Client: The target is a bacterial YcfA family protein, or possibly one domain of it: MSPRLPNITAKEAASAFAKAGFKLVGQRGSHARMKNAEGVQIVIPMHTGDIKRPLLKAAIKQAGLTETEFRKLL

My starting binder is this nanobody: EVQLQASGGGLVQAGGSLRLSCAASGSDFLALAWAWYRQSPGKERELVAKSRGGSTYYADSVKGRFTISNDAAKNTVDLQMNSLKPEDTAVYYCNAELWEIEDGVIVDANVWGQGTQVTVSS

This is the structural model for those sequences.
Amino acid sequence: MSPRLPNITAKEAASAFAKAGFKLVGQRGSHARMKNAEGVQIVIPMHTGDIKRPLLKAAIKQAGLTETEFRKLL
Amino acid sequence: EVQLQASGGGLVQAGGSLRLSCAASGSDFLALAWAWYRQSPGKERELVAKSRGGSTYYADSVKGRFTISNDAAKNTVDLQMNSLKPEDTAVYYCNAELWEIEDGVIVDANVWGQGTQVTVSS
């Protein structure tokens, strides 16, 4: 059985992306923006509570990570 | 390490205007909220205005006269102060609530700038 992504907050997701080399670069509305050294940008919704899973999966894909790679950073 | 630098204070006649500015410098941070506080001699520091996620708050004593605004691209917050009164005389401080990266983890931080003196003569 493949491990599933846990439910996590925006801060927990941002921390995992920071470990992957992304830096905080700004905010647009209710979304934090992060960027890595290659110029790849992602957005993380900053709602209270856990990030909705489709949005988290989209951010992981935008970051160029597999879900397995992302889980290792949690 | 994030530092805040406030500027724009000075001496102004009652009824006049001043614009305060506060800039955050540093790397690997995100400002979530900005605030201006003020403190007169012998009094407690009081919240004047706050901006968070597009929502604003103003103390009753300044509503309609002061406007807080921020520029996310520049990491600055301003306070436009109109119709100034002698009672507005104080040292004004900017404050920011931030996310910072610390050892690969996002942490909350609350940072204060140096004060800037505003003096309103009657």

Where is the site?

Consultant: It spans a target helix from Ala10 to Lys19, strand residues including Lys23 to Gln27, Ala32 and Ile44, and loop residues such as Ser30 and Met46. The nanobody approaches with its CDR1 and CDR3 loops. Numbering is sequential along each chain, without any antibody scheme. All structures and binding effects here are computed, with none measured in a laboratory. Each variant is compared with the reference, the best design so far.

Client: If F29Y were made in CDR1, would binding suffer?

Consultant: Yes, it is predicted to suffer. Binder Phe29 only grazes target Leu24, yet adding a hydroxyl leaves no reliable bound arrangement. So faint a contact doesn't explain the loss.

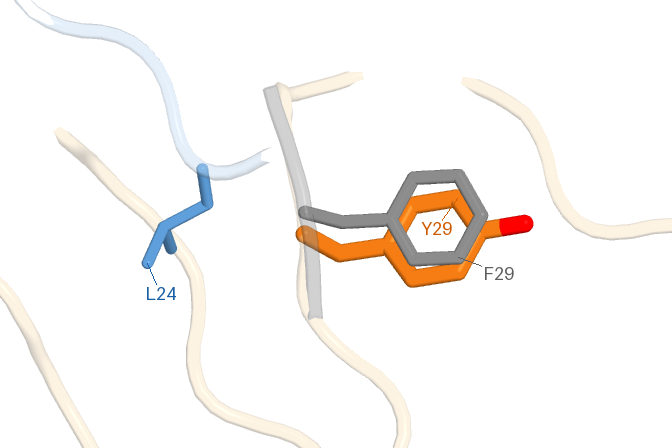
F29Y near target Leu24, with the old side chain gray, the new one orange and target residues blue. Each close-up shows one of several predicted models, with close polar atoms joined by dashes; the text counts only contacts that most of the models share.

Client: Does D28L, also in CDR1, leave binding intact?

Consultant: No, it impairs predicted binding. Binder Asp28 rests against target Lys23 and forms a salt bridge with it, whereas the leucine variant cannot be placed with confidence. A purely hydrocarbon side chain may be a poor neighbour for this lysine.

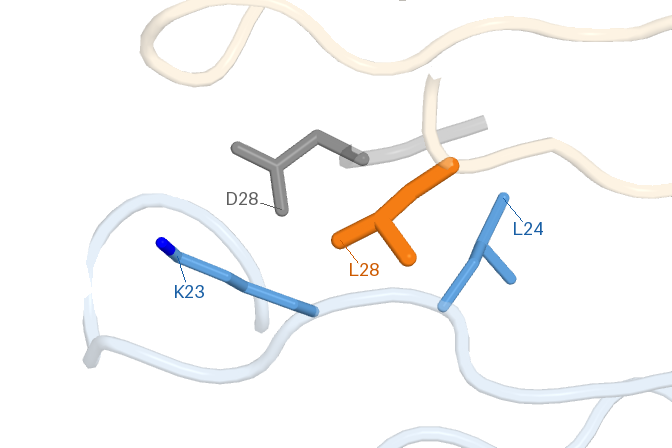
D28L with target Lys23 and Leu24.

Client: Does G104S in CDR3 reduce binding?

Consultant: No, computed binding holds. Binder Gly104 skims target Ser15, Ala18 and Lys19, and serine settles against Lys19. This edge of the site seems to accept a small polar group without rewarding it, so glycine stays.

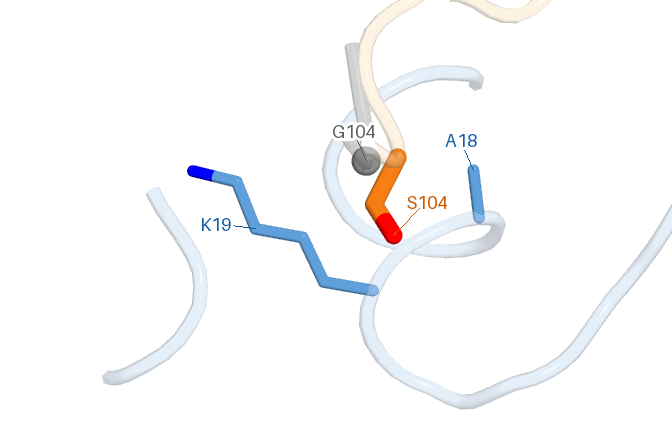
G104S with target Ala18 and Lys19.

Client: With I106V in CDR3, does the binder become less sticky?

Consultant: No, it is predicted to become stickier. Binder Ile106 lies against target Lys11, Ala14, Ser15 and Leu24. Valine, one carbon shorter, keeps the packing on Lys11 and Ala14 and the backbone hydrogen bond to Ser15. Binder Asp28 also gains a hydrogen bond to the target's Leu24 backbone, so the smaller side chain may let both loops seat better. This variant becomes the reference.

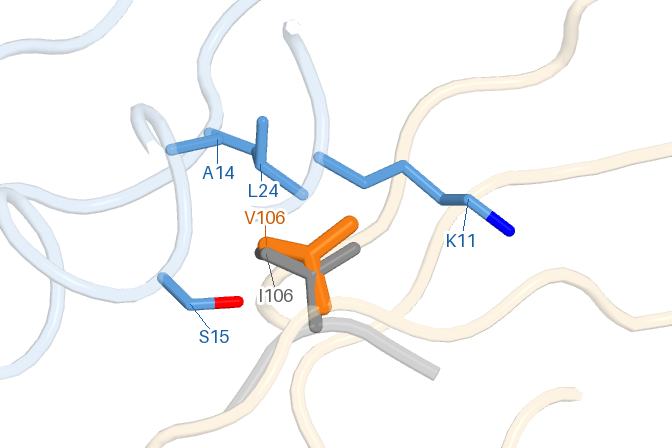
I106V with target Lys11, Ala14, Ser15 and Leu24.

Client: If L30A were made in CDR1, would binding suffer?

Consultant: No, modelled binding actually improves. Binder Leu30 touches target Gly26, Gln27 and Ala32, and alanine gives up only Gln27. Meanwhile, binder Ala31 gains a backbone hydrogen bond to Gln27, and binder Trp99 reaches target Ile44. Less bulk probably lets the loop draw closer to the strand. L30A joins I106V in the reference.

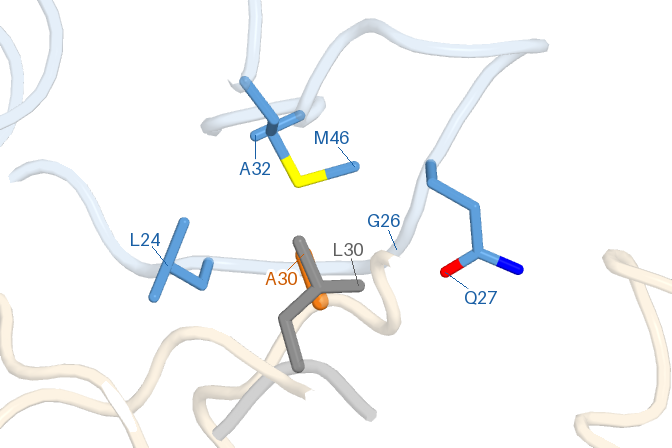
L30A with target Leu24, Gly26, Gln27, Ala32 and Met46.

Client: Does G53N in CDR2 leave binding intact?

Consultant: Yes, essentially untouched in the prediction. Binder Gly53 brushes target Gly29 and Ser30, while asparagine leans on Ser30. Binder Phe29 also gains a hydrogen bond with target Gly26, backbone to backbone. These additions bring no clear benefit, and the reference is unchanged.

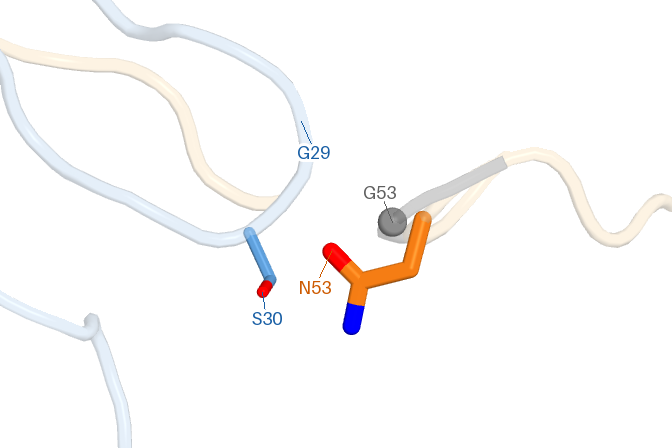
G53N with target Gly29 and Ser30.

Client: Does I101R in CDR3 reduce binding?

Consultant: Yes, predicted binding drops sharply. Binder Ile101 sits on target Ala18 and Leu24, and arginine yields no dependable pose. A long, charged side chain probably suits that small hydrophobic patch badly.

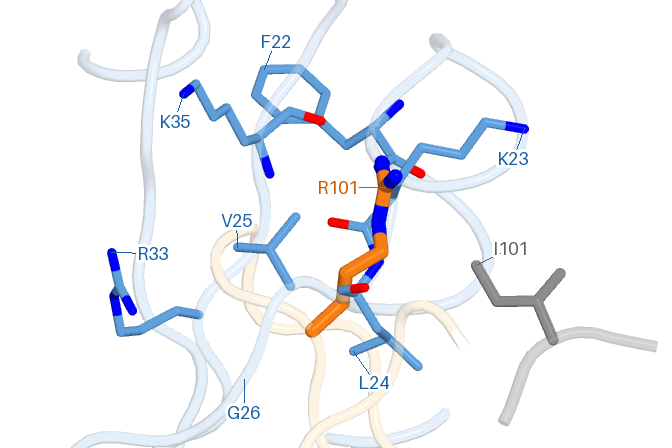
I101R laid onto the earlier design's pose, with target Phe22 to Gly26, Arg33 and Lys35.

Client: And with I101T, is the binder less sticky?

Consultant: Yes, it is expected to be far less sticky. Threonine branches like isoleucine but is shorter and carries a hydroxyl. The packing on target Ala18 and Leu24 gives way to an uncertain placement, suggesting that branching alone is not enough.

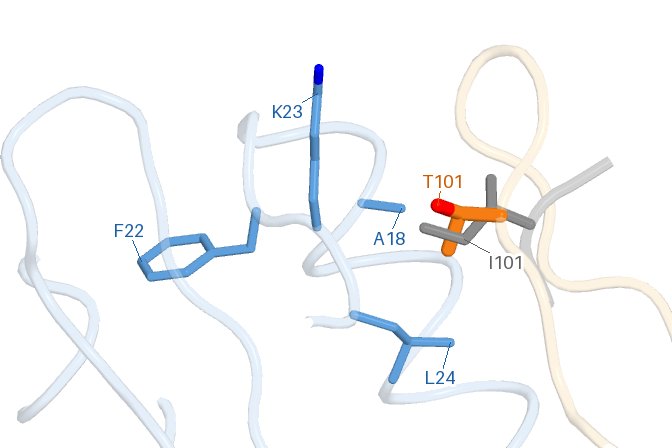
I101T with target Ala18, Phe22, Lys23 and Leu24.

Client: If A30H were made, would binding suffer?

Consultant: Yes, heavily, according to the prediction. Binder Ala30 fits against target Gly26 and Ala32, but histidine leaves the complex poorly defined. A rigid, polar ring may be hard to accommodate so near the strands.

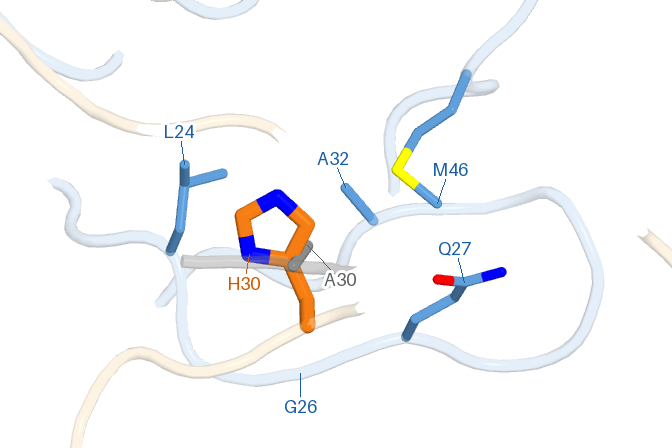
A30H with target Leu24, Gly26, Gln27, Ala32 and Met46.

Client: Does D28I leave binding intact?

Consultant: No, it severely impairs computed binding. In the reference, binder Asp28 touches target Lys23 and hydrogen-bonds to the backbone of Leu24. With isoleucine, no convincing pose emerges. As with leucine, an aliphatic side chain seems ill suited to these polar surroundings.

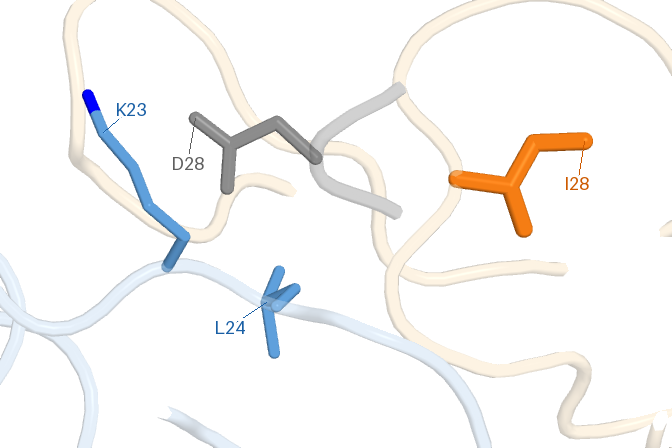
D28I laid onto the earlier design's pose, with target Lys23 and Leu24.

Client: Does A31I in CDR1 reduce binding?

Consultant: No, it increases predicted binding. Binder Ile31 keeps the backbone hydrogen bond that alanine makes to target Gln27. The binder's framework residue Asn75 gains a hydrogen bond to Gln27 too, while its Ala30 loses touch with target Gly26. Isoleucine adds no packing of its own on the target, so it may act by shaping the loop. The reference now carries I106V, L30A and A31I.

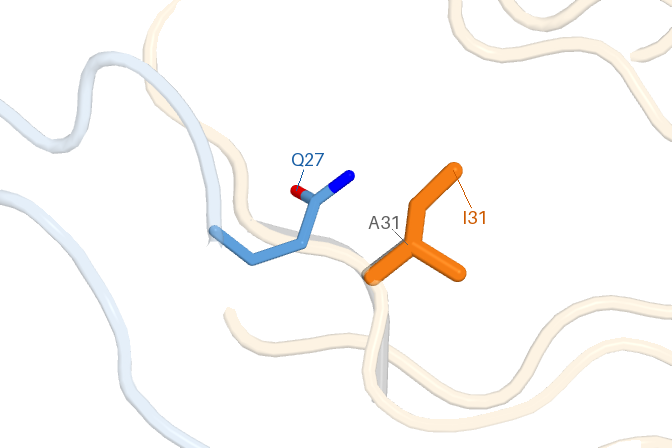
A31I with target Gln27.

Client: With A30N, does the binder become less sticky?

Consultant: Yes, much less sticky in the modelling. Binder Ala30 now nestles against target Ala32 and Met46, and the asparagine variant has no trustworthy placement. Burying an amide against those nonpolar side chains would plausibly be costly.

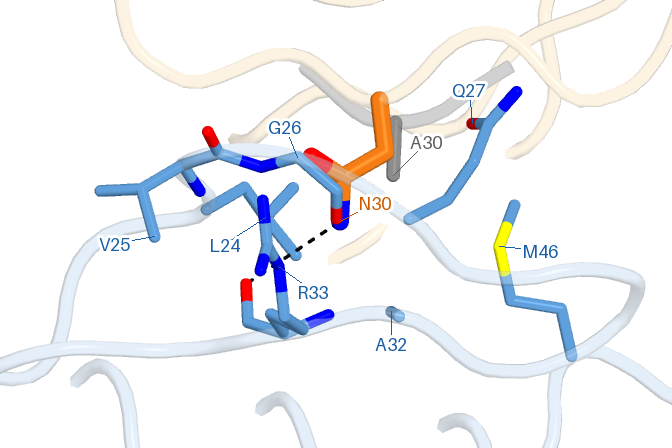
A30N with target Leu24 to Gln27, Ala32, Arg33 and Met46.

Client: If D28Y were made, would binding suffer?

Consultant: No, it is predicted to hold steady. Binder Tyr28 keeps the contact with target Lys23 but loses aspartate's hydrogen bond to the Leu24 backbone. Binder Phe29 gains a backbone hydrogen bond with target Gly26, which may compensate. A negative charge therefore looks dispensable, and a ring with a polar tip may suit the lysine better than leucine or isoleucine does. The reference keeps Asp28.

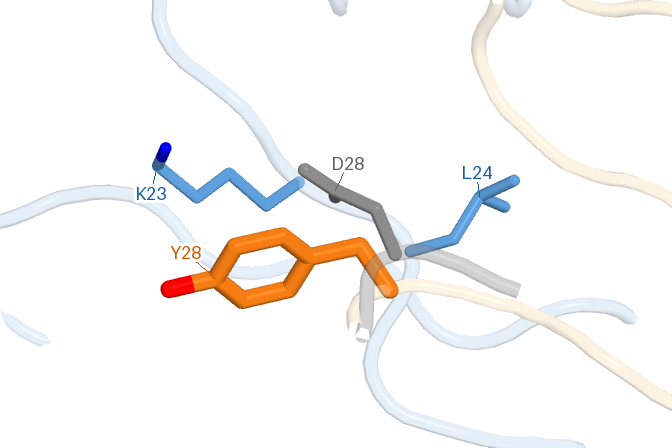
D28Y with target Lys23 and Leu24.

Client: Does W99F in CDR3 leave binding intact?

Consultant: No, predicted binding is badly impaired. Binder Trp99 spans the site, touching target Ala10, Lys11, Ala14, Leu24, Ala32, Ile44 and Met46. Phenylalanine gives no credible pose. Its smaller ring probably cannot fill the space between helix and strands.

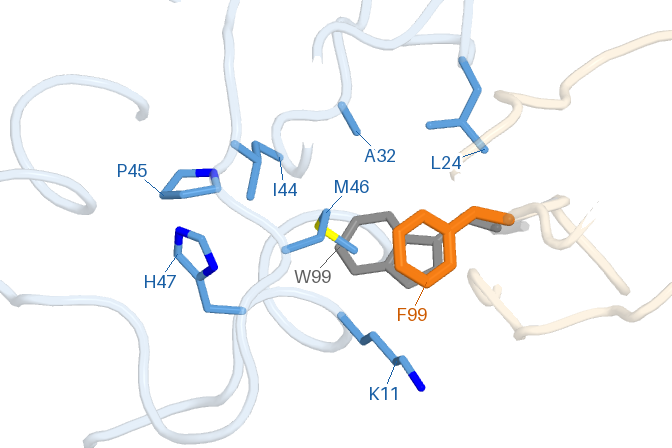
W99F with target Lys11, Leu24, Ala32 and Ile44 to His47.

Client: Does I31Q reduce binding?

Consultant: Yes, it reduces modelled binding. Binder Gln31 keeps the backbone hydrogen bond to target Gln27 and even packs against that residue. However, binder Ala30 loses target Met46, and binder Leu32 loses target Ser30. The flexible, polar side chain may gain its own contact at the expense of the loop's fit.

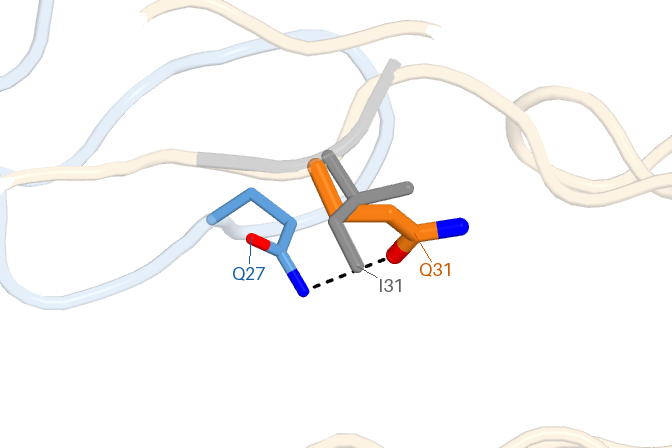
I31Q with target Gln27.

Client: With A30H on the present reference, is the binder less sticky?

Consultant: Yes, it is again predicted to be far less sticky. Alanine's snug fit on target Ala32 and Met46 gives way to an unresolved arrangement. Having Ile31 next door in the binder apparently does nothing to rescue histidine.

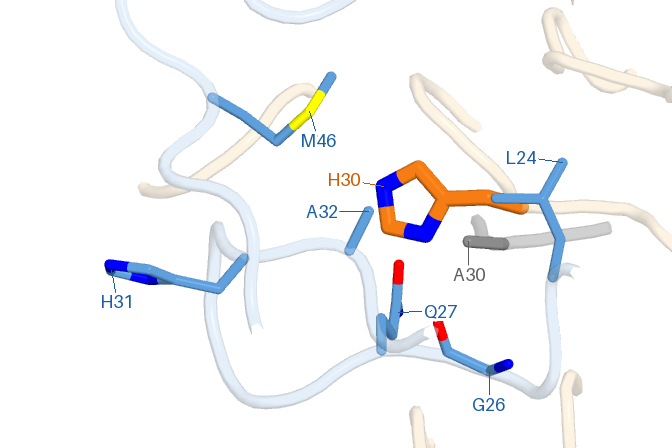
A30H with target Leu24, Gly26, Gln27, His31, Ala32 and Met46.

Client: If I101F were made, would binding suffer?

Consultant: Yes, the computed loss is large. Binder Phe101 keeps isoleucine's contact with target Leu24 and reaches Met34 as well. But binder Asp28 loses both Lys23 and the Leu24 backbone, and binder Ala30 loses target Ala32. The ring seems to push CDR1 away, so size and shape probably matter here alongside hydrophobicity.

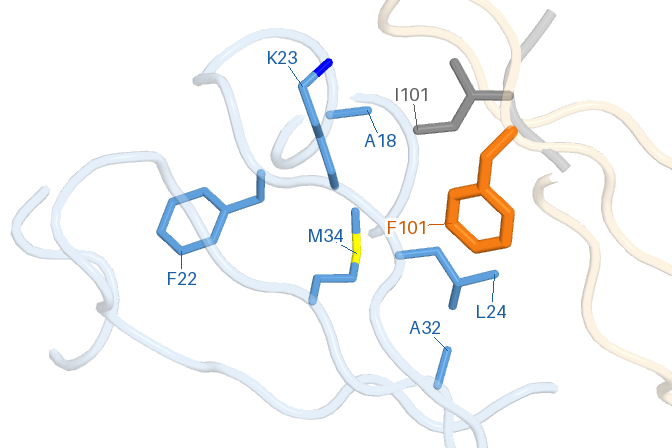
I101F with target Ala18, Phe22, Lys23, Leu24, Ala32 and Met34.

Client: Does D108K in CDR3 leave binding intact?

Consultant: No, it greatly impairs predicted binding. Binder Asp108 lies against target Lys11 and forms a salt bridge with it, while the lysine variant has no well-supported pose. Reversing the charge likely turns attraction into repulsion.

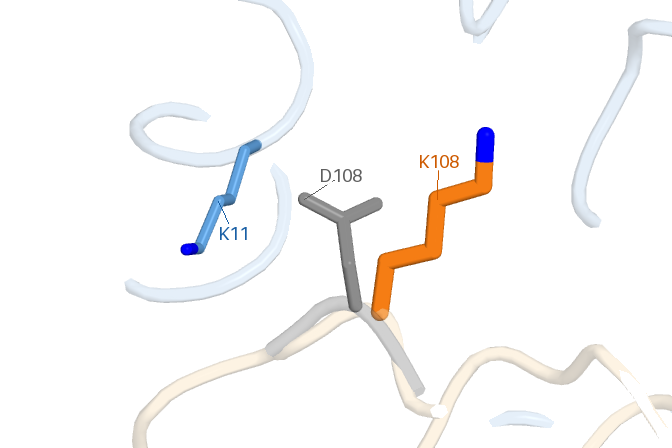
D108K with target Lys11.

Client: Does A30Y reduce binding?

Consultant: Yes, the expected reduction is steep. Where binder Ala30 tucks against target Ala32 and Met46, tyrosine leaves the docking uncertain. It is probably too large for that space, and it is polar at the tip.

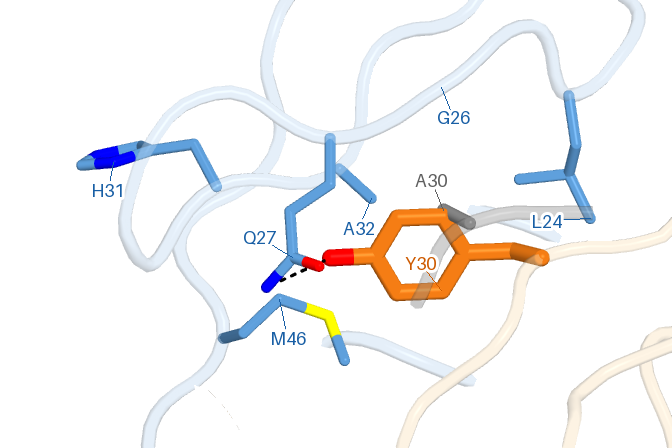
A30Y with target Leu24, Gly26, Gln27, His31, Ala32 and Met46.

Client: Which design is best overall?

Consultant: The reference carrying L30A, A31I and I106V. Its interface is modelled with confidence, and it is predicted to bind far better than the starting nanobody.

Its sequence is: EVQLQASGGGLVQAGGSLRLSCAASGSDFAILAWAWYRQSPGKERELVAKSRGGSTYYADSVKGRFTISNDAAKNTVDLQMNSLKPEDTAVYYCNAELWEIEDGVVVDANVWGQGTQVTVSS

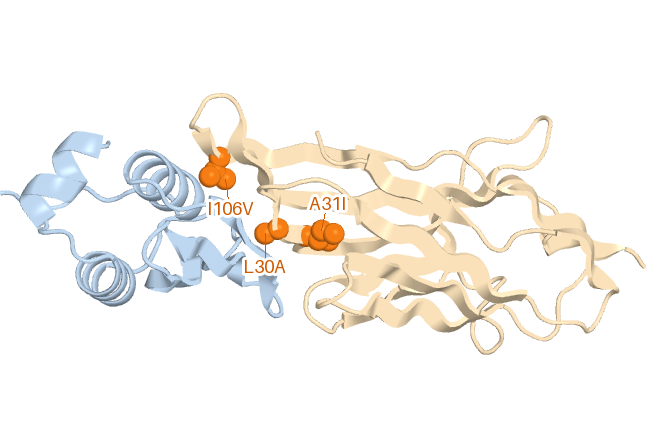
The whole final complex, with the target pale blue, the binder pale orange and side chains that differ from the start as orange spheres.

Client: What does this target want from a binder?

Consultant: The predictions favor a closely fitted hydrophobic centre with polar contacts around it. In CDR3, that means the large ring of Trp99 between the target's helix and strands, and a medium aliphatic Ile101 on target Leu24. It also means a compact Val106 against the helix and an acidic Asp108 facing target Lys11.

In CDR1, they favor a small, nonpolar Ala30 against target Ala32 and Met46, with binder Leu32 on Ser30 and Met46. Binder Ile31 holds target Gln27 through its backbone, joined by framework Asn75. Binder position 28 accepts aspartate or tyrosine beside target Lys23, while serine at 104 and asparagine at 53 make little difference.

The predictions argue against leucine or isoleucine at binder position 28, tyrosine at 29, polar or aromatic side chains at 30, and glutamine at 31. They also disfavor a smaller ring at 99, arginine, threonine or phenylalanine at 101, and a positive charge at 108. An added contact appears worthwhile only when the rest of the interface stays seated.